# Side-chain substitutions in a nanobody directed at a cadherin domain of human Protocadherin Fat 4

A site built mostly from β-strands poses a mixed chemical problem: a binder must cover nonpolar side chains while supplying partners for the polar groups that it shields from water. A 125-residue nanobody (VHH) was varied against such a site on a cadherin domain of human Protocadherin Fat 4. All structures and binding outcomes described here were predicted by computation, and none was measured in an assay.

Target sequence: GSSHYQAGVPEDAVVGSSVLQVAAADADEGTNADIRYRLQDEGTPFQMDPETGLITVREPLDFEARRQYSLTVQAMDRGVPSLTGRAEALIQLLDVNDNDPVV

Starting nanobody sequence: AVQLQASGGGFVQPGGSLRLSCAASGFTLSTYSVGWFRQAPGKEREFVSAIIWNGGSTYYADSVKGRFTISRDNSKNTVYLQMNSLRAEDTATYYCAADDNEYVFYRNEELYAYWGQGTQVTVSS

Predicted structure:
């Protein structure tokens, strides 16, 4: 996995859309690793599945309200917070019409 | 079997143009996000440009913005990268990649499931 993720999402992405799959440095699924994922950030339009590390859209996005989000992801081994990995995810919102002036 | 084939590389003088093609077989590119990456000798692979199927949104690395244009032709199941005003710094092996998330592109190469073979672009006098 990476410690720094960058993704672009159109502002009209529907609630439930998959945005980004975060994985611990060792993405060896099916091993004895019991990795749990958590977004540190609250009040964002994104949510994270604690078992898979998948970030999805939770609320409608609005490019005019906010153009990007910098999220901090924690990966915790076997539920022990002191044994955590961290990653950052920069999610940039894309204006559906790049040439459309803001009115 | 899913396959991507990148082509269109070559030798070109500074200021010149080339168009790269990324053709897919075994799946429909129009339901995938497609990204272009490049790797110069001795450097790590870097993101160049991407196109998202939904809405046709495009994105460019700062180093190529205004000079490169990504586009697609769904009838040919192909994505193109038009490269204008080429510079020596654009010399690299170019790769195309695809992921089945039609709404999102990634700058991280490890998030793309499918890759084409590279095509060499050399910009020199």
């Amino acid at each position: 996995g990476s410690s720094h993720y960058q993704a672009g999402v159109p502002e009209d992405a529907v609630v439930g859309s998959s945005v980004l799959q975060v994985a611990a440095a060792d993405a060896d699924e099916g091993t004895n690793a019991d990795i749990r994922y958590r977004l540190q950030d609250e009040g964002t339009p994104f949510q994270m599945d604690p078992e898979t590390g998948l970030i999805t859209v939770r609320e409608p996005l609005d490019f005019e309200a906010r153009r990007q989000y910098s999220l901090t992801v924690q990966a915790m081994d076997r539920g022990v917070p002191s044994l955590t990995g961290r990653a950052e995810a920069l999610i940039q919102l894309l204006d559906v019409n790049d040439n459309d002036p803001v009115v | 079997a899913v396959q991507l084939q990148a082509s269109g590389g070559g030798f070109v003088q500074p200021g010149g143009s080339l168009r790269l093609s990324c053709a897919a077989s075994g799946f429909t590119l129009s339901t995938y996000s497609v990204g272009w990456f490049r790797q110069a000798p001795g450097k790590e692979r870097e993101f160049v440009s991407a196109i998202i199927w939904n809405g046709g949104s495009t994105y460019y690395a700062d180093s190529v913005k205004g000079r490169f244009t990504i586009s697609r032709d769904n009838s040919k199941n192909t994505v193109y990268l038009q490269m204008n005003s080429l510079r020596a710094e654009d010399t690299a092996t170019y790769y195309c990649a695809a992921d089945d998330n039609e709404y999102v592109f990634y700058r991280n190469e490890e998030l793309y499931a499918y890759w084409g073979q590279g095509t060499q672009v050399t910009v020199s006098s």

Residues are numbered sequentially along each chain, without an antibody numbering scheme. Each variant was built on, and compared with, the best design so far, termed the parent.

## E102P

Relative to the parent, E102P left predicted binding essentially unchanged. Neither glutamate nor proline at this CDR3 position made a persistent target contact, which may explain why losing a charge and restricting the backbone mattered little. The starting design remained the parent.

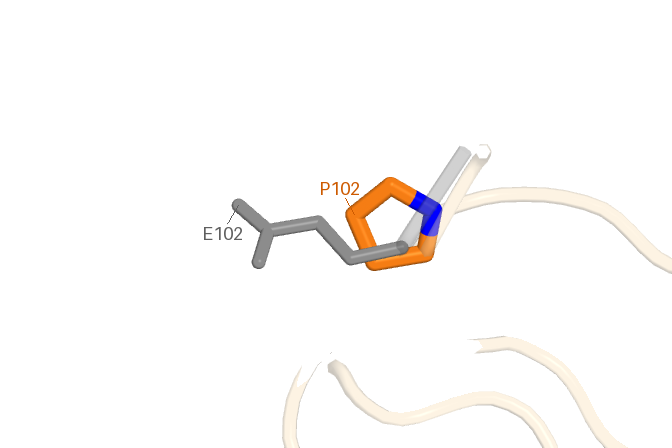
E102P, with the old side chain in gray and the new in orange; target residues, otherwise blue, are too distant to appear. In every panel, a dashed line is a polar contact in that particular model; the discussion ignores those that don't recur across predictions.

## V104T

For the V104T variant, the interface was predicted to be far weaker. Val104 in CDR3 had packed against target Val9 and Val19, whereas the variant could not be placed reliably on the target. Threonine is close to valine in shape but replaces a methyl with a hydroxyl, so the likely cost was burying a polar group in a hydrophobic patch. Valine was retained.

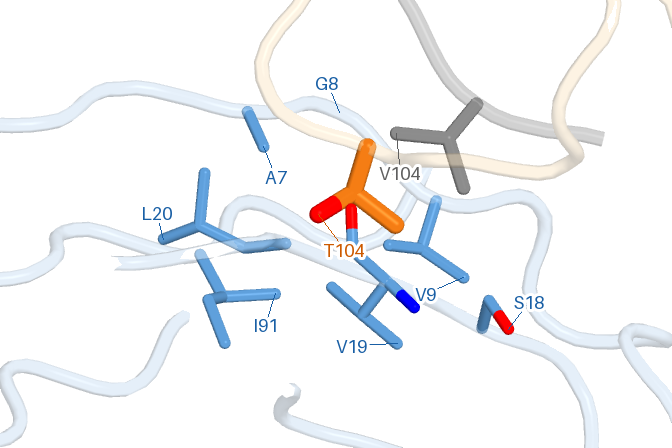
V104T, superimposed on the parent's pose, near target Val9, Val19 and Leu20.

## N108D

N108D greatly weakened the computed affinity. Asn108 in CDR3 had hydrogen-bonded to the backbone of target His4 and Gln6 and rested against Tyr5; with aspartate, no dependable binding mode emerged. An amide can both donate and accept hydrogen bonds, whereas a carboxylate only accepts, so the substitution plausibly removed a needed donor and put a charge beside backbone carbonyls. It was discarded.

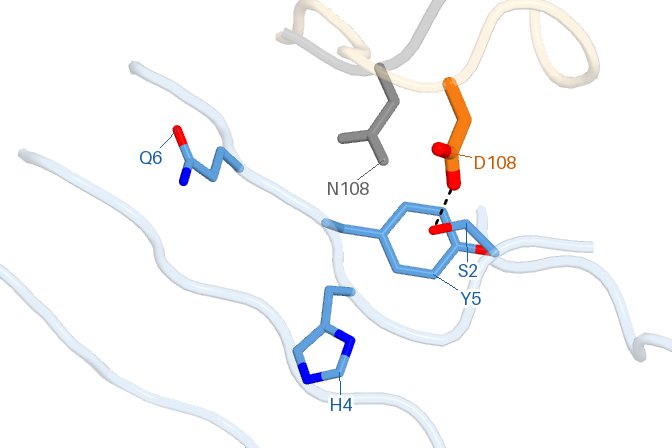
N108D beside target Ser2, His4, Tyr5 and Gln6.

## F105L and N108L

For the variant combining F105L and N108L, predicted binding deteriorated sharply. In CDR3, Phe105 had formed a backbone hydrogen bond with target Gly8 and lain against Gly8 and Leu94, while Asn108 bonded to the target backbone. The variant's placement was uncertain. Leucine offers neither a flat ring nor a side-chain amide, so either substitution could have been responsible. Neither was kept.

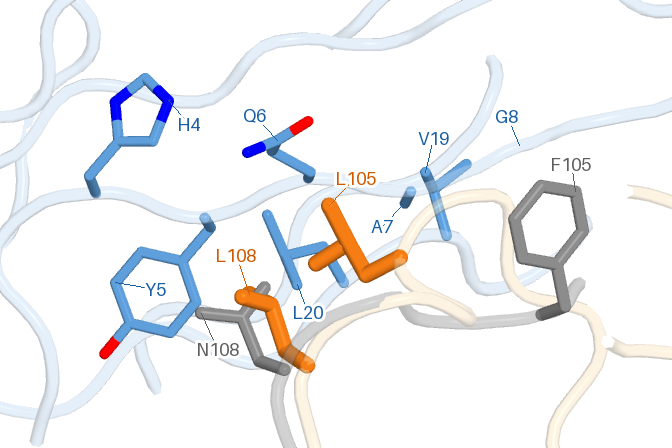
F105L and N108L, overlaid on the parent's pose, along target His4 to Gly8.

## L111E

Against the parent, L111E lost heavily in modelled binding. Leu111 in CDR3 had packed against target Tyr5, and the glutamate variant had no well-defined bound orientation. A carboxylate is costly to desolvate and was probably a poor replacement for hydrocarbon beside an aromatic ring. The parent was unchanged.

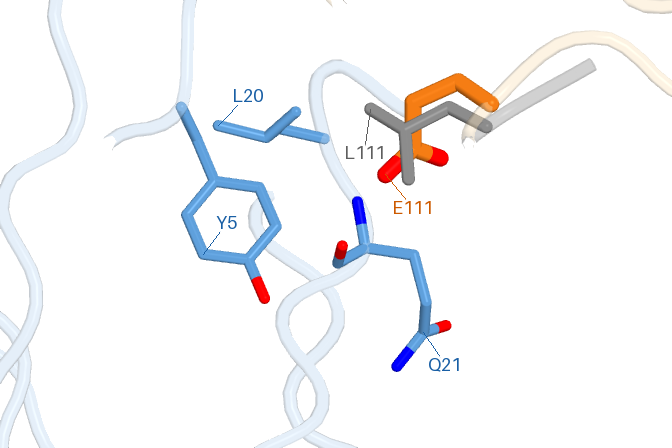
L111E near target Tyr5, Leu20 and Gln21.

## Y103I and N108T

Introduced together into CDR3, Y103I and N108T severely compromised the predicted affinity. Tyr103 had only grazed target Gly8, Val9 and Pro10, whereas Asn108 had bonded to the backbone of target His4 and Gln6. No reliable complex was obtained. Threonine is shorter than asparagine and may have failed to reach the same partners, consistent with the other variants lacking this amide, although a contribution from Y103I could not be excluded. Both were dropped.

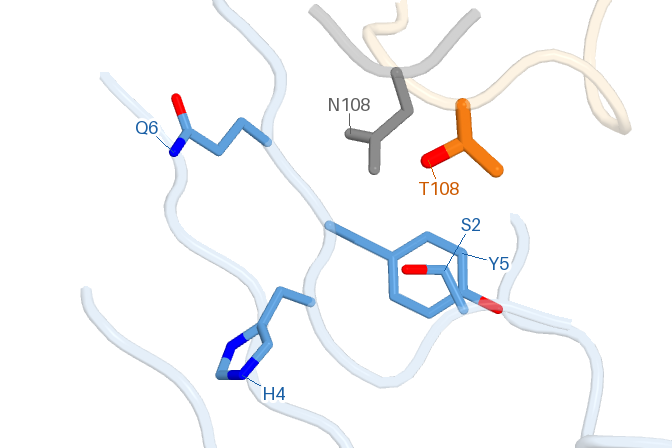
N108T beside target Ser2, His4, Tyr5 and Gln6.

## F105W and R107Y

With F105W and R107Y, computed binding fell far below that of the parent. In CDR3, Phe105 and Arg107 had paired backbone to backbone with target Gly8 and Gln6, respectively, and Arg107 had also packed against and hydrogen-bonded to that glutamine. The variant could not be positioned with confidence. Bulky rings may have disturbed this strand-like pairing, but their effects were not separated. Neither was carried forward.

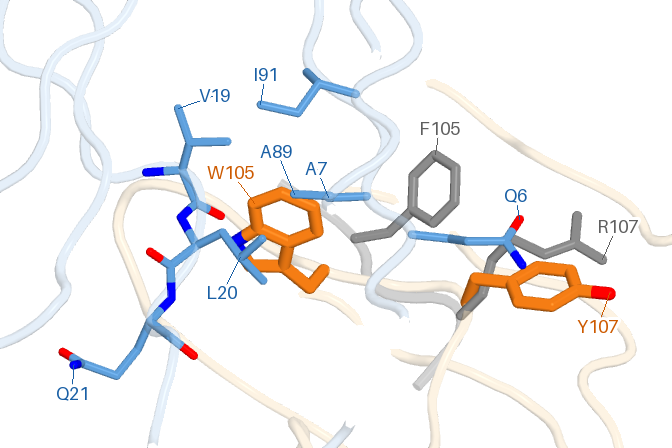
F105W and R107Y, superimposed on the parent's pose, near target Gln6, Ala7, Val19 and Leu20.

## Y103W and F105M

For the variant carrying Y103W and F105M, the modelled interface bound much less well. No trustworthy geometry showed what became of the light contacts of binder Tyr103, or of the packing of Phe105 against target Gly8 and Leu94. Flexible methionine may have covered the glycine less effectively than a flat ring, or tryptophan may have crowded CDR3. The parent was retained.

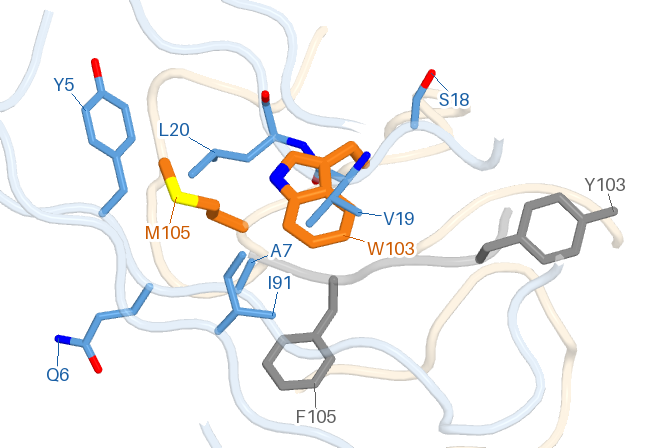
Y103W and F105M, overlaid on the parent's pose, near target Ala7, Ser18, Val19 and Leu20.

## W53A and S57Y

Together, W53A and S57Y in CDR2 improved the predicted affinity. Position 53 made no lasting target contact as either tryptophan or alanine. Ser57 had touched only target Leu94, whereas Tyr57 lay against Pro10, Asp12, Leu94, Val96 and Asn99 and hydrogen-bonded to Asp12.

Tyrosine appeared well matched to this mixed patch, with a ring for the nonpolar side chains and a hydroxyl for the carboxylate. These contacts offered a plausible explanation, although neither substitution was tested alone. The variant became the parent.

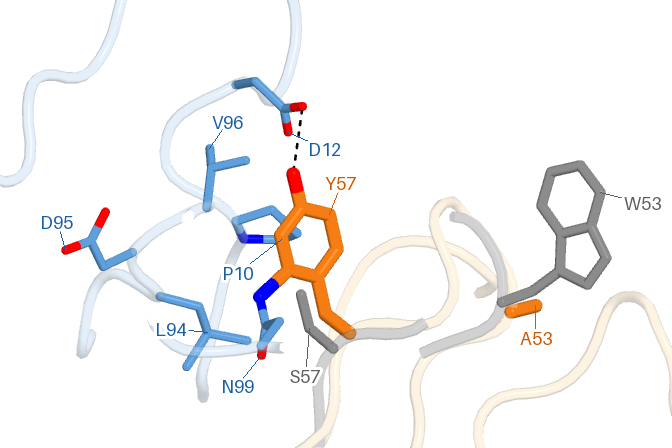
S57Y and W53A, with target Pro10, Asp12, Leu94, Val96 and Asn99.

## A113D

For the A113D variant, binding was predicted to improve. Neither alanine nor aspartate at this CDR3 position engaged the target consistently, and binder Arg107 lost its side-chain hydrogen bond to target Gln6. The contacts therefore did not explain the gain. A113D was carried forward.

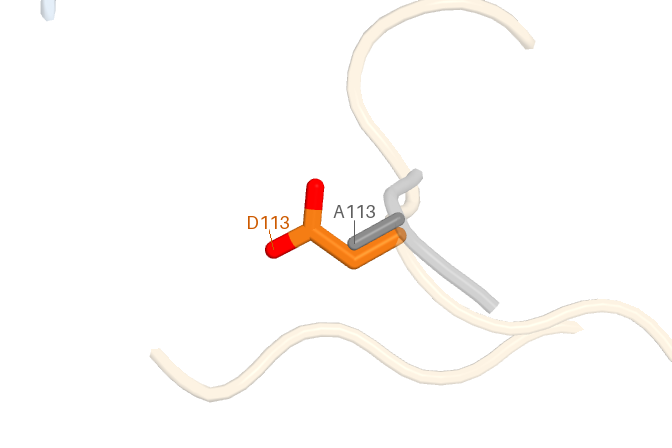
A113D, with no target residue near enough to be shown.

## S33T and E102P

Against the parent, the combination of S33T and E102P won on predicted binding. Position 33 in CDR1 and position 102 in CDR3 lacked stable target contacts both before and after. Elsewhere, binder Thr58 gained a hydrogen bond to target Asn99, and binder Tyr57 renewed its packing against the same residue.

An indirect effect on loop conformation was possible. E102P alone had been neutral, but in an earlier parent, so the gain could not be assigned to S33T with certainty. Both substitutions entered the parent.

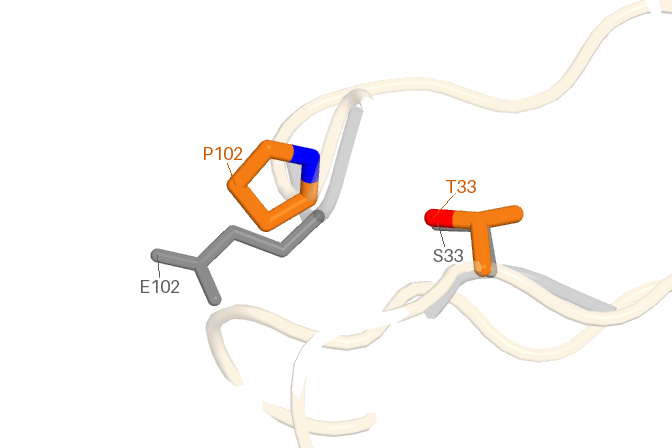
S33T and E102P, with no target residue near enough to be shown.

## I51M and Y57F

Introduced into CDR2, I51M and Y57F lowered the computed affinity. Position 51 had no sustained target contact with either side chain. Phe57 still packed against target Pro10 and Val96, but lost the hydrogen bond to Asp12 and the packing against Asp12 and Asn99. This suggested that the tyrosine hydroxyl secured the polar side of the patch, although Met51 might also have altered the loop. The pair was rejected.

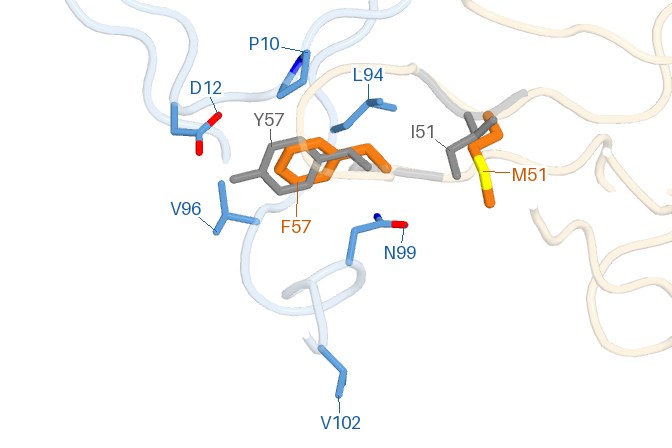
Y57F and I51M, with target Pro10, Asp12, Val96 and Asn99.

## Y57S and L111F

Relative to the parent, Y57S with L111F caused a large decline in predicted binding. Ser57 in CDR2 merely brushed target Pro10, Leu94 and Val96 and no longer reached Asp12, while binder Thr58 lost its hydrogen bonding to target Asn99. In CDR3, Phe111 kept the contact with target Tyr5 and added Leu20, and Arg107 regained its bond to target Gln6.

The losses in CDR2 probably outweighed these additions, in keeping with the earlier variants at position 57, though Phe111 may have carried its own cost. Neither substitution was kept.

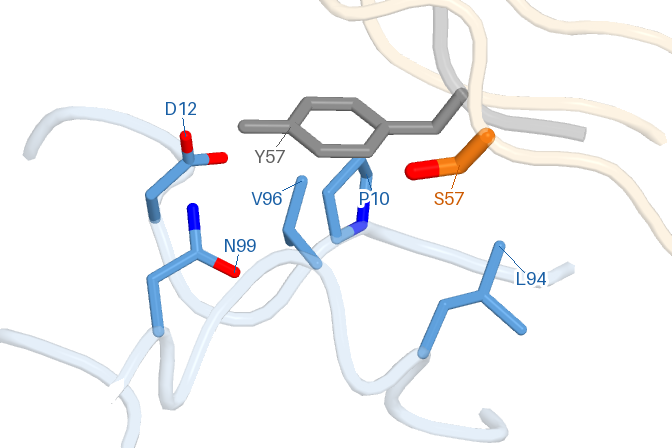
Y57S near target Pro10, Asp12, Leu94, Val96 and Asn99.

## Y103Q

For the Y103Q variant, the interface was predicted to bind about as well as before. In this parent, Tyr103 of CDR3 rested against target Ser17; glutamine made only glancing contacts with Gly8, Val9, Pro10, Ala13, Val14 and Ser17. The ring thus seemed dispensable, hinting that the earlier losses involving position 103 owed more to the accompanying substitutions. Tyrosine was retained.

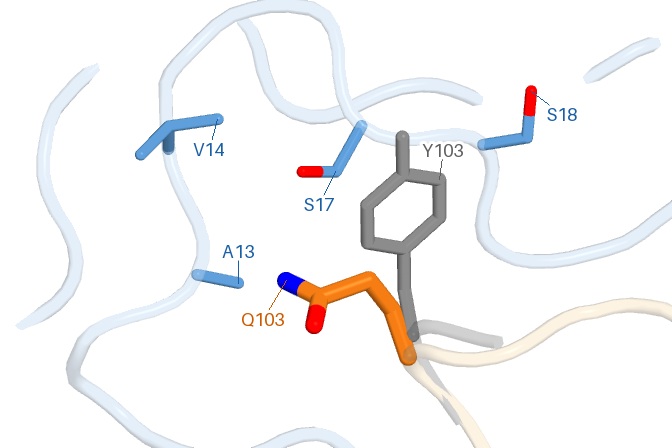
Y103Q near target Ala13, Val14, Ser17 and Ser18.

## Y59L and F105H

For the variant with Y59L and F105H, modelled binding deteriorated greatly. Tyr59 in CDR2 had hydrogen-bonded to target Gln92 and packed against Gln92 and Leu94, while Phe105 in CDR3 covered target Gly8 and Leu94. The variant yielded no credible bound arrangement. Leucine lacks the hydroxyl, and histidine is smaller and more polar than phenylalanine, so either could have weakened the interface around target Leu94. Both were discarded.

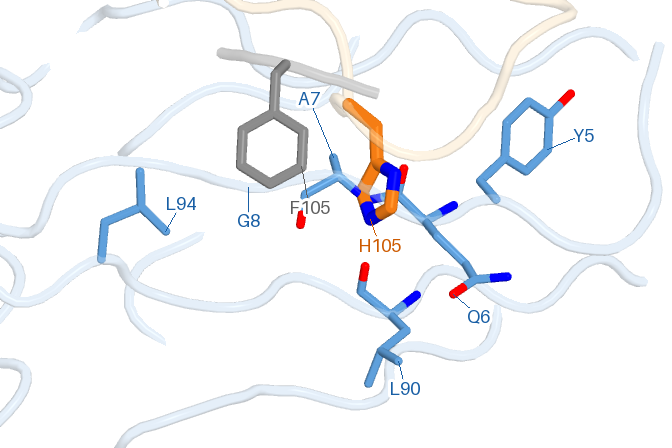
F105H, superimposed on the parent's pose, near target Ala7, Gly8 and Leu94.

## I52W

Against the parent, I52W lost by a wide margin in predicted binding. Ile52 in CDR2 had packed against target Pro10; tryptophan kept that contact and also reached Leu94. The contacts alone did not account for the loss, although the large indole may have strained the neighboring packing. Isoleucine was retained.

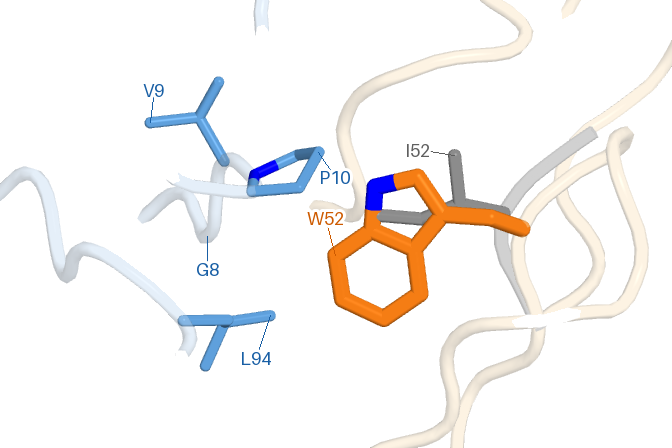
I52W beside target Gly8, Val9, Pro10 and Leu94.

## Final design: S33T, W53A, S57Y, E102P and A113D

The best design was the parent established by S33T and E102P. It was predicted to bind far better than the starting nanobody, and its interface was modelled with confidence.

Final sequence: AVQLQASGGGFVQPGGSLRLSCAASGFTLSTYTVGWFRQAPGKEREFVSAIIANGGYTYYADSVKGRFTISRDNSKNTVYLQMNSLRAEDTATYYCAADDNPYVFYRNEELYDYWGQGTQVTVSS

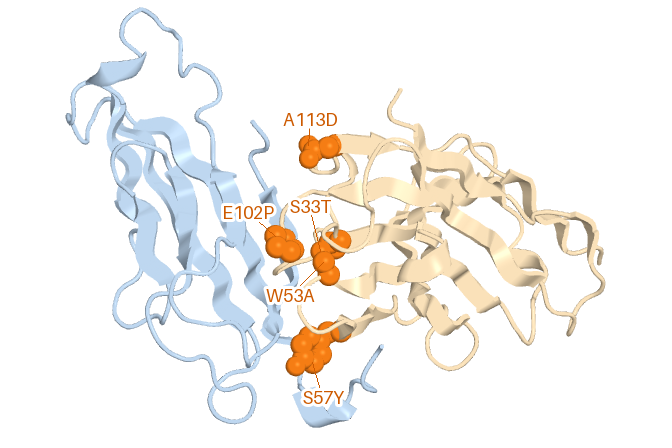
The final complex, with the target in pale blue, the binder in pale orange and side chains that differ from the start as orange spheres.

The predictions favored a CDR3 that paired its backbone with target Gln6 and Gly8 through binder residues 107 and 105. Single substitutions supported a small nonpolar side chain at binder position 104 for target Val9 and Val19, a neutral amide at 108 for the target backbone, and a hydrophobic residue at 111 for target Tyr5. Binder Phe105 was also preferred, although it was only ever replaced alongside another residue. Binder Asn101 and Tyr106 bonded to the backbone of target Ser18 and Val19, respectively, but were not varied.

In CDR2, the favored arrangement placed isoleucine at 52 against target Pro10 and tyrosines at 57 and 59, where rings supplied packing and hydroxyls could reach target Asp12 and Gln92. Evidence for both tyrosines came from paired substitutions. Binder positions 102 and 103 tolerated proline and glutamine, respectively, and aspartate was favored at 113 without a steady contact. The predictions argued against polarity at 104, negative charge at 108 or 111, added bulk at 52, and trimming the tyrosine at 57.